The starting design is an all-helical minibinder of 94 residues, and it has no well-defined position on its target, a Zn-ribbon domain-containing OB-fold protein from Bacillaceae (possibly one domain of the full protein).

Target sequence: MEYAYTMDPFPQQTKQFTKLYTYYDNLRNGNLTTTKCQNCENISYPVKSVCPECLSDQFEWISLPHEGTIEAFTIQEIGIPAGYSGPLIFALVNVGPIRMYTQIVNSQIEDIEINKKVTLHVLKVPDSPFSKDRVLPTFQLI

Starting design: GDDDEEDLELLRRFREKAKKIPDNPDELEDFMDDFDRAEDEGEINYDIALVIIDILIFYAIKLIEKGKPDKSDIEKVQKFIIKHYNRYFFGFPQ

Here is the predicted structure of the unmutated complex.
């Protein structure tokens, strides 16, 4: 992924840059988490510092299952960024209390189907001069 | 702070727009256009971007459950989500 090193495309994940650094710390430790609102108990993903249902900023971290089921998917064949090989697979994955829209990796396109089982793959992304040890949540076919 | 209040007002605006989506499919595209305009004007930051996108997903799902949107509308929402999740959460280029 040589091109990605020259155009750091990945989000900053530390306390200096985001109120959501705990999510990424949890993910680096192999724990997929999200926020549960303390006012209305809404659970949603991706993680947020403000509840989308009631706008409270009071929440707690909860753990999510690491296995899920594909409910929908899209193949991106056009506009593949330099440094990546296409196509890219994106899926809506049911992970217990929530649905995650995320990338499917380490999987053949012809094997992707609705209702297939997938498991969390914590994707380590390349370091940049300014950021190290960054991760992304992805899934892969079981 | 004052910036937090402006963020909350923007979130309330988008939430009220999104509530109309299940009954008015045209509001789906209006929502997405308004987000892109707010982004161009520098009003969107990482914290509120993800909240606004989740609000859209929640109400777009309600529209789908009613069976109102055609395939073209669903594809537009998927492209919008991919673009902005890649920017604000996954870090992939747009």
């Amino acid at each position: 992924m040589e091109y990605a090193y020259t155009m750091d495309p990945f989000p900053q994940q530390t306390k200096q840059f985001t109120k959501l650094y705990t999510y990424y710390d949890n993910l680096r430790n192999g724990n997929l988490t999200t926020t549960k609102c303390q006012n209305c108990e809404n659970i949603s993903y991706p993680v947020k510092s403000v509840c989308p249902e009631c706008l409270s900023d009071q929440f707690e971290w909860i753990s999510l299952p690491h296995e899920g089921t594909i409910e929908a998917f899209t193949i991106q064949e056009i506009g593949i960024p330099a440094g990546y090989s296409g196509p890219l697979i994106f899926a809506l994955v049911n992970v217990g209390p929530i649905r995650m829209y995320t990338q499917i990796v380490n999987s053949q396109i012809e094997d992707i189907e609705i209702n297939k089982k997938v498991t969390l793959h914590v994707l380590k992304v390349p370091d940049s001069p300014f950021s190290k040890d960054r991760v992304l949540p992805t899934f892969q076919l079981i | 702070g004052d910036d937090d209040e402006e963020d909350l007002e923007l979130l309330r605006r988008f939430r009220e727009k999104a509530k109309k989506i299940p009954d008015n499919p045209d509001e789906l595209e209006d929502f997405m256009d308004d987000f892109d305009r707010a982004e161009d004007e520098g009003e969107i930051n990482y914290d509120i971007a993800l909240v606004i996108i989740d609000i859209l997903i929640f109400y777009a799902i309600k529209l789908i459950e009613k069976g109102k949107p055609d395939k073209s509308d669903i594809e537009k929402v998927q492209k919008f989500i991919i673009k902005h999740y890649n920017r604000y959460f996954f870090g992939f280029p747009q």

Every structure here is a prediction, and every verdict on binding comes from scoring the predicted interface, not from measurement. Each mutant is built on and compared with the working design, the best one so far. Residues belong to the binder unless marked as the target's.

I82->A + F92->Y + P93->K changes helix 4 and the tail after it, where no contacts can yet be assigned. The mutant scores below the starting design. It has no settled pose either, so contacts offer no explanation.

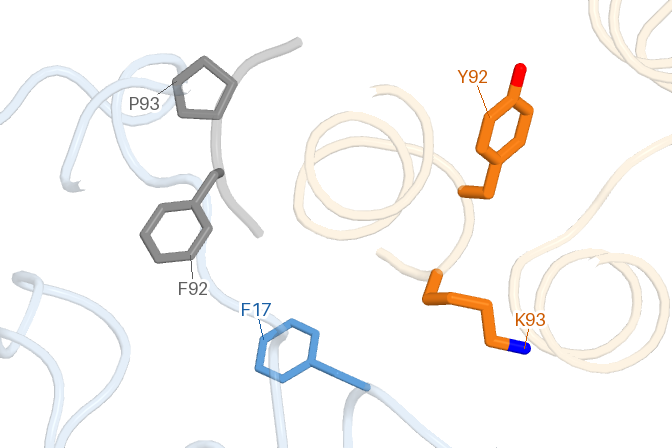
F92->Y + P93->K near target F17, with the old binder overlaid on the new pose, old side chains in gray, new ones in orange and target residues in blue. Here and below, any dashes link polar atoms that lie close in one sampled model; only those that persist from model to model count as bonds in the text.

R12->Y + F90->A replaces a charge in helix 1 and a ring in helix 4, neither with a known partner. The pair is predicted to be damaging. Placement stays uncertain and the cause is unclear.

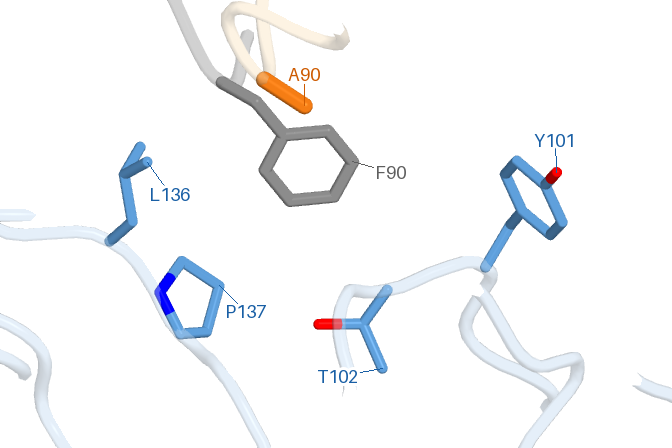
F90->A with target Y101, T102, L136 and P137.

L50->Y + D54->K alters two residues a turn apart in helix 3, both without defined contacts. By the score it is inferior, and the larger side chains find no reliable site.

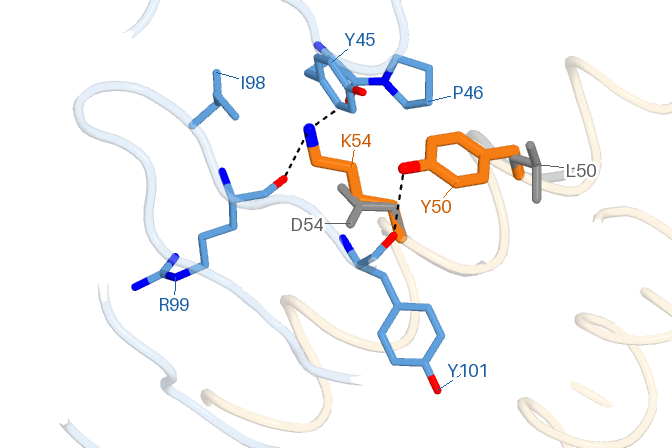
D54->K + L50->Y with target Y45, P46, R99 and Y101.

F58->R + Y85->L exchanges aromatic residues in helices 3 and 4 that have no established partners. The change is predicted to be tolerated, scoring about level, and is not kept. A pose does emerge: R58 forms a hydrogen bond to target N42 and a salt bridge with target E53, while L85 rests on target P46 and Y101. Plausible contacts evidently do not guarantee a better score.

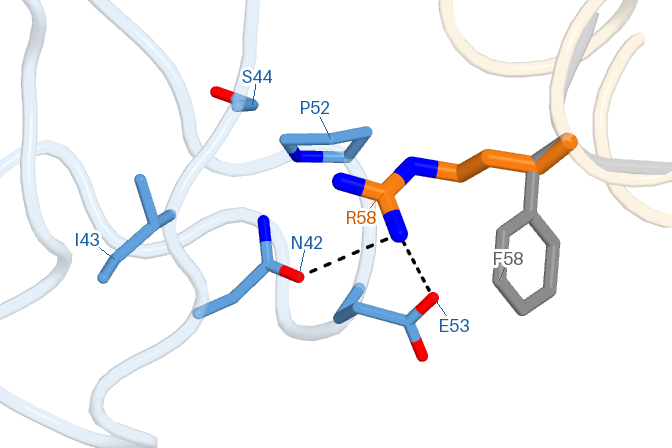
F58->R with target N42, S44, P52 and E53.

D54->K + Q78->Y + F92->L spans helix 3, helix 4 and the tail of the still unplaced binder. It scores below the working design, with no dependable pose to show why.

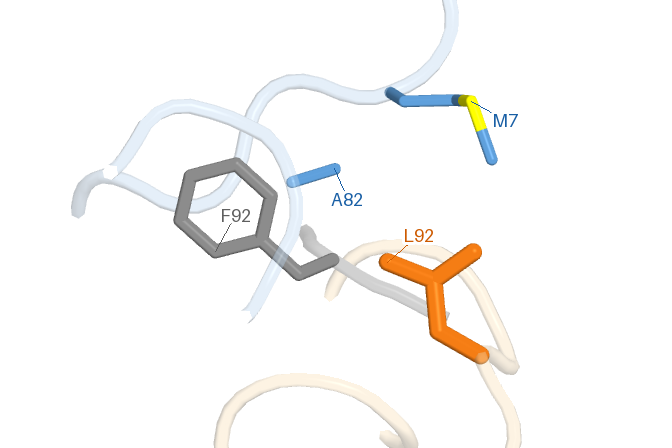
F92->L with target M7 and A82.

D4->G + R15->K + Y88->L changes two charged residues in helix 1 and a ring in helix 4, none with assignable contacts. The result is inferior by the score and remains unplaced. Glycine may loosen the helix, but its effect is not isolated.

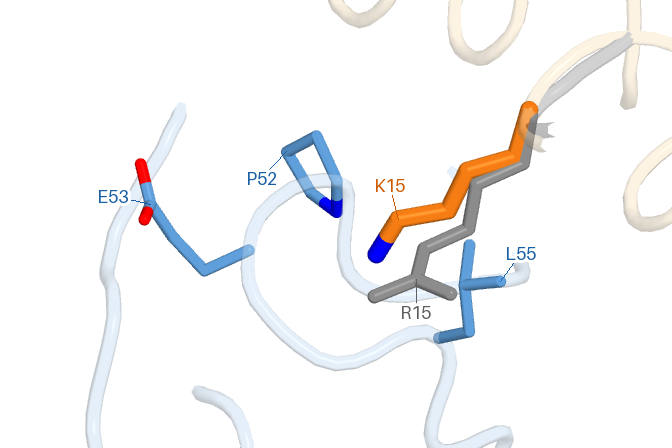
R15->K with target P52, E53 and L55.

D54->S + F58->I + I61->V + P93->F shrinks three side chains along helix 3 and adds a ring to the tail, all at positions without defined contacts. This is predicted to be advantageous, and all four mutations enter the working design. The binder now docks, with S54 against target K48 and P52, I58 against target P52 and E53, and F93 on target Y5 and P9. V61 has no consistent partner. Smaller side chains may let helix 3 approach the loop around target P52, though the credit cannot be divided.

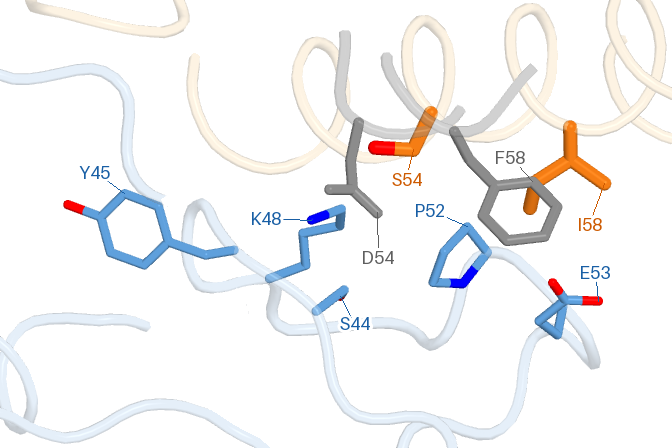
D54->S + F58->I with target S44, K48, P52 and E53.

Y85->V + Q94->S replaces a tyrosine lying against target Y101 and a terminal residue with no lasting contact. The mutant scores below the working design and loses its defined pose. Valine probably cannot reach as far as the ring, and it also suits a helix poorly.

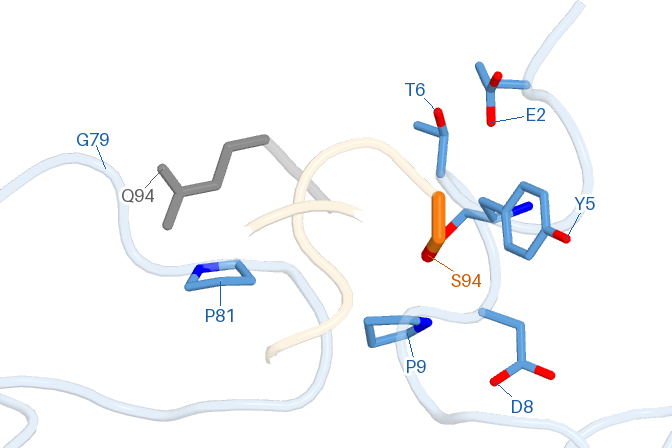
Q94->S with target Y5, D8, P9 and P81.

S54->W + F90->E changes the serine beside target K48 and P52 and the ring that meets target F90, Y101 and T102. It is predicted to be severely damaging. The docking dissolves, plausibly because tryptophan crowds a close approach, glutamate puts a charge on a hydrophobic patch, or both.

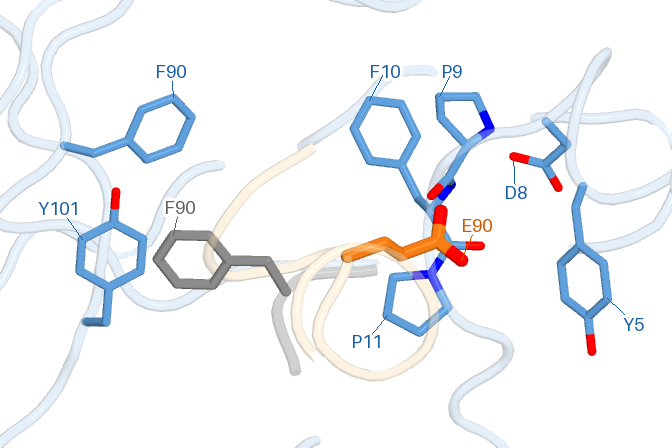
F90->E with target P9, P11, F90 and Y101.

In L8->F + L50->F + R87->H + F92->M, L8 grazes target V50, L50 sits on target P46, R87 has no stable partner, and F92 lies against target P81, Y84 and F90. The mutant is far inferior by the score. No reliable pose survives, and with two packing residues changed together, neither can be singled out.

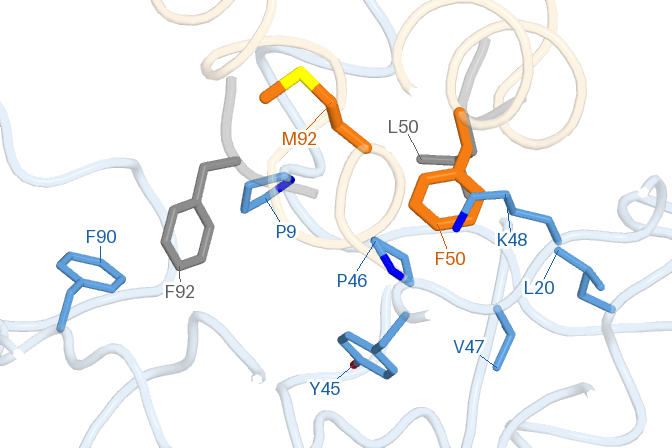
F92->M + L50->F with target P9, Y45, P46 and F90.

L50->E + F90->M alters the leucine on target P46 and the ring on target F90, Y101 and T102. It scores far below the working design and has no settled position. Methionine stays hydrophobic, so the likelier culprit is glutamate, which offers a charge to a nonpolar proline ring.

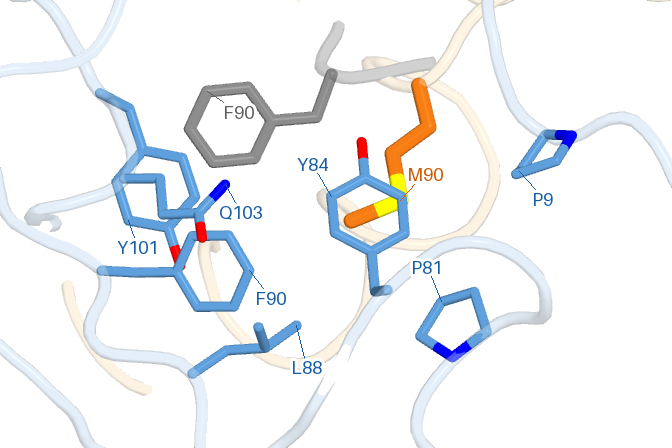
F90->M with target P81, Y84, F90 and Y101.

D4->N + L50->F + I58->S + F89->L involves a salt bridge to target K19, two residues on target P46 (L50 and F89), and the I58 contact with target P52 and E53. The combination is predicted to be damaging. The pose becomes uncertain, perhaps because several supports are disturbed at once.

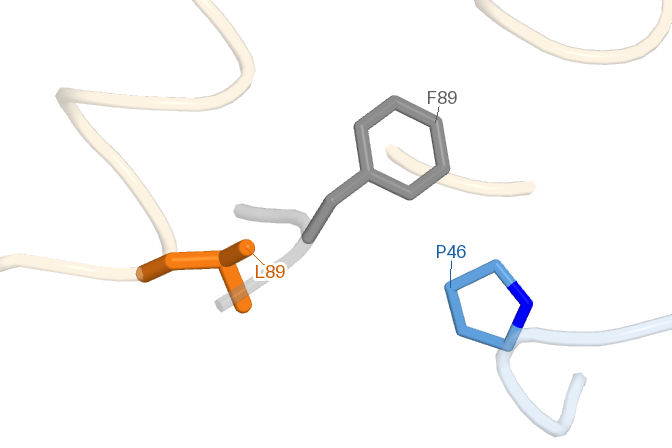
F89->L with target P46.

A60->L + Q78->L + F90->M changes two residues with no persistent target contact, in helices 3 and 4, along with the ring on target F90, Y101 and T102. It is superior by the score and becomes the working design. L78 settles onto target A72, F73, T74 and Y101, M90 meets target Y84, and L60 just brushes target L92. Elsewhere, L11, I53 and I58 gain contacts with target L55, P46 and S44 respectively, while D4 and D47 let go of target K19 and T18. Leucine covering the target's strands is a plausible source of the gain. The acceptance of M90 here also strengthens the suspicion against L50->E.

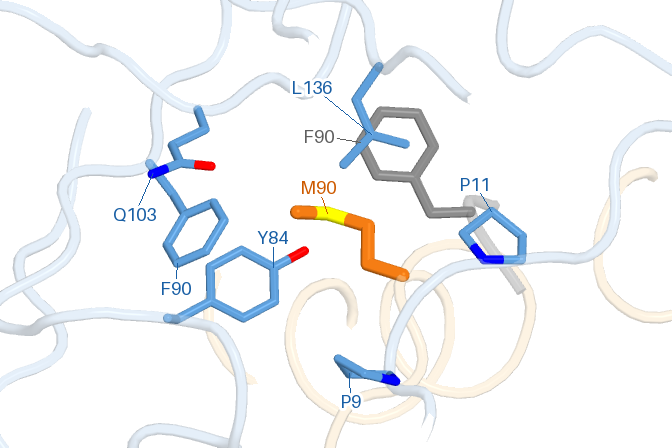
F90->M with target P9, P11, Y84 and F90.

L8->F + R15->Q + L50->I + N86->D affects L8 on target L55, L50 on target P46, and N86, which skims target F90. R15 lies along target E53 and hydrogen bonds to its backbone. The mutant scores below the working design. F8 keeps its partner, Q15 bonds to the backbone of target P52 and E53, I50 adds target K48, and D86 only grazes target Q76, G79 and P81. Losing the positive charge near target E53 may matter, as may I53 slipping off target P46.

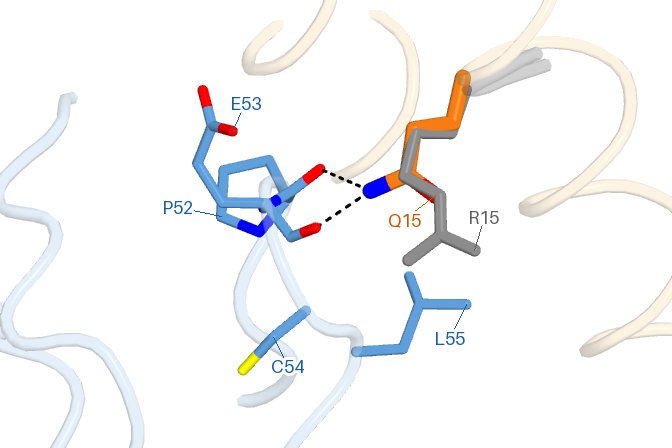
R15->Q with target P52, E53, C54 and L55.

I57->V + F93->W trims a helix 3 residue lightly touching target Y45, P46, L92, R99 and Y101, and enlarges a tail residue that now has no regular partner. By the score this is inferior. V57 reaches only target Y45 and R99, and W93 finds nothing to hold, so the missing methyl group may leave a gap.

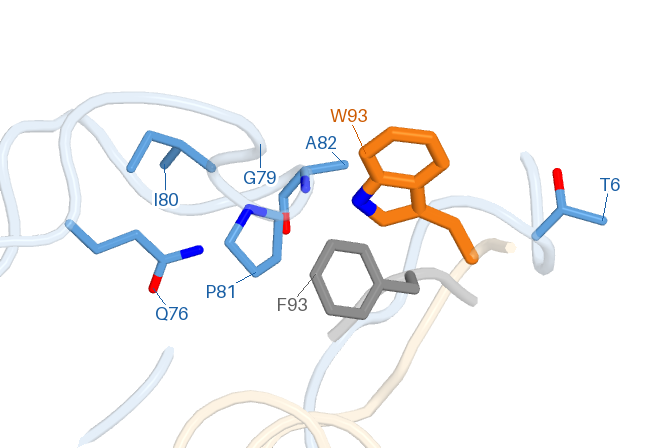
F93->W with target Q76, G79, I80 and P81.

K68->E + I82->A reverses a loop charge with no steady contact and shortens a helix 4 residue that presses on target Q76, F90 and Y101. It is predicted to be strongly advantageous, and both mutations are carried forward. A82 still meets target F90 and gains a backbone hydrogen bond with target Y101. K79 now lies against target T74 and hydrogen bonds to it and to the backbone of target I75. E68 stays off the interface, so the likely reason is that alanine lets helix 4 sit closer, although a charge effect is possible. I82->A also appears in the unsuccessful first mutant, so any benefit seems to depend on context.

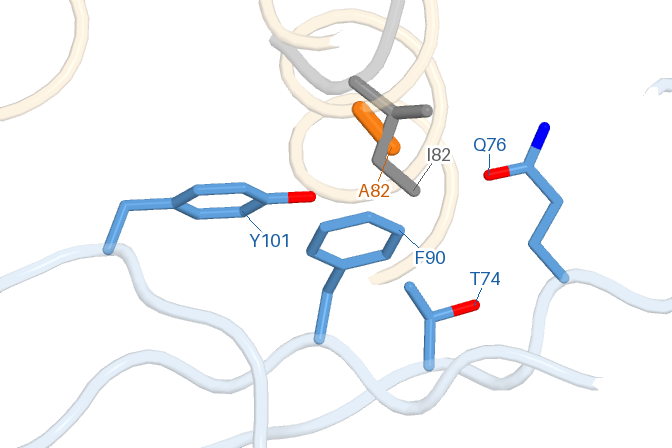
I82->A with target T74, Q76, F90 and Y101.

I57->T + F89->I changes the same lightly packed isoleucine and a ring resting on target P11 and L136. The mutant scores below the working design. T57, like valine, reaches only target Y45 and R99, and I89 trades its partners for target P46. F92 gains target P81, but V51 leaves target P52 and K79 loses its bond to target I75. Both shorter side chains probably fill their sites less well.

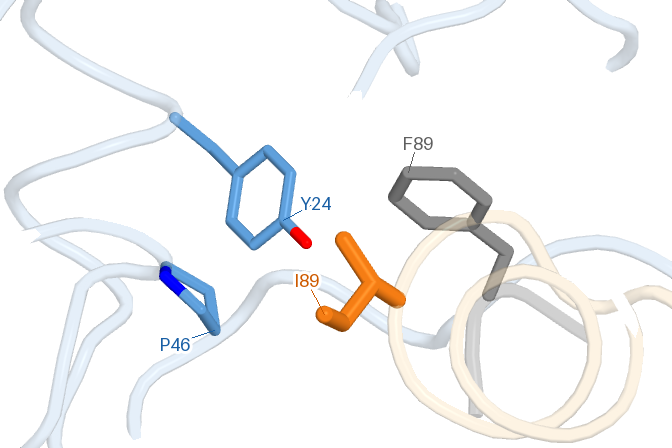
F89->I with target Y24 and P46.

The best design overall carries D54->S + F58->I + A60->L + I61->V + K68->E + Q78->L + I82->A + F90->M + P93->F. It scores far above the start and has a confidently predicted interface.

Final design: GDDDEEDLELLRRFREKAKKIPDNPDELEDFMDDFDRAEDEGEINYDIALVIISILIIYLVKLIEKGEPDKSDIEKVLKFIAKHYNRYFMGFFQ

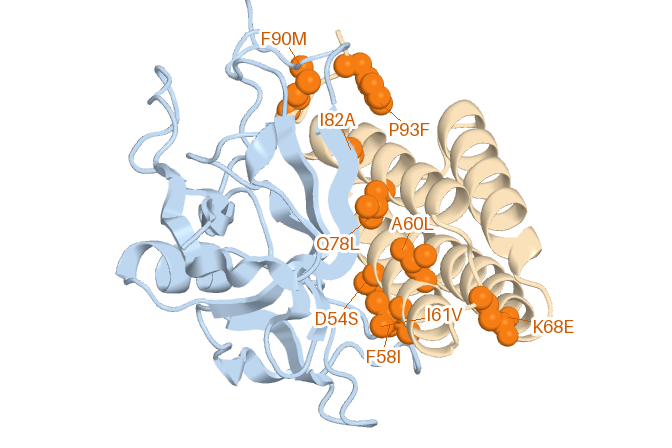
The final complex, with the target pale blue, the binder pale orange and side chains that differ from the start as orange spheres.

The predictions favor a binder that covers two neighboring surfaces of this target. On the loops from target P46 to L55, they favor aliphatic side chains at L50, V51, I53, I55 and I58 around a small S54. Helix 1 adds L11 and R12 on target L55 and R15 on target E53, while V61 and a salt bridge from E65 engage target R99.

On the strands around target T74, F90 and Y101, the modelled interface favors hydrophobic L78 and I81 and a small A82, with K79 and N86 hydrogen bonding to target T74 and Q76. An aromatic F89 covers target P11 and L136, and M90 rests on target P81.

The changes to avoid, going by the scores, are glutamate at 50 or 90, aromatic rings at 50, long or bulky residues at 54, and shorter side chains at 57 or 89. Each was tested only alongside other mutations, so these cautions are inferences.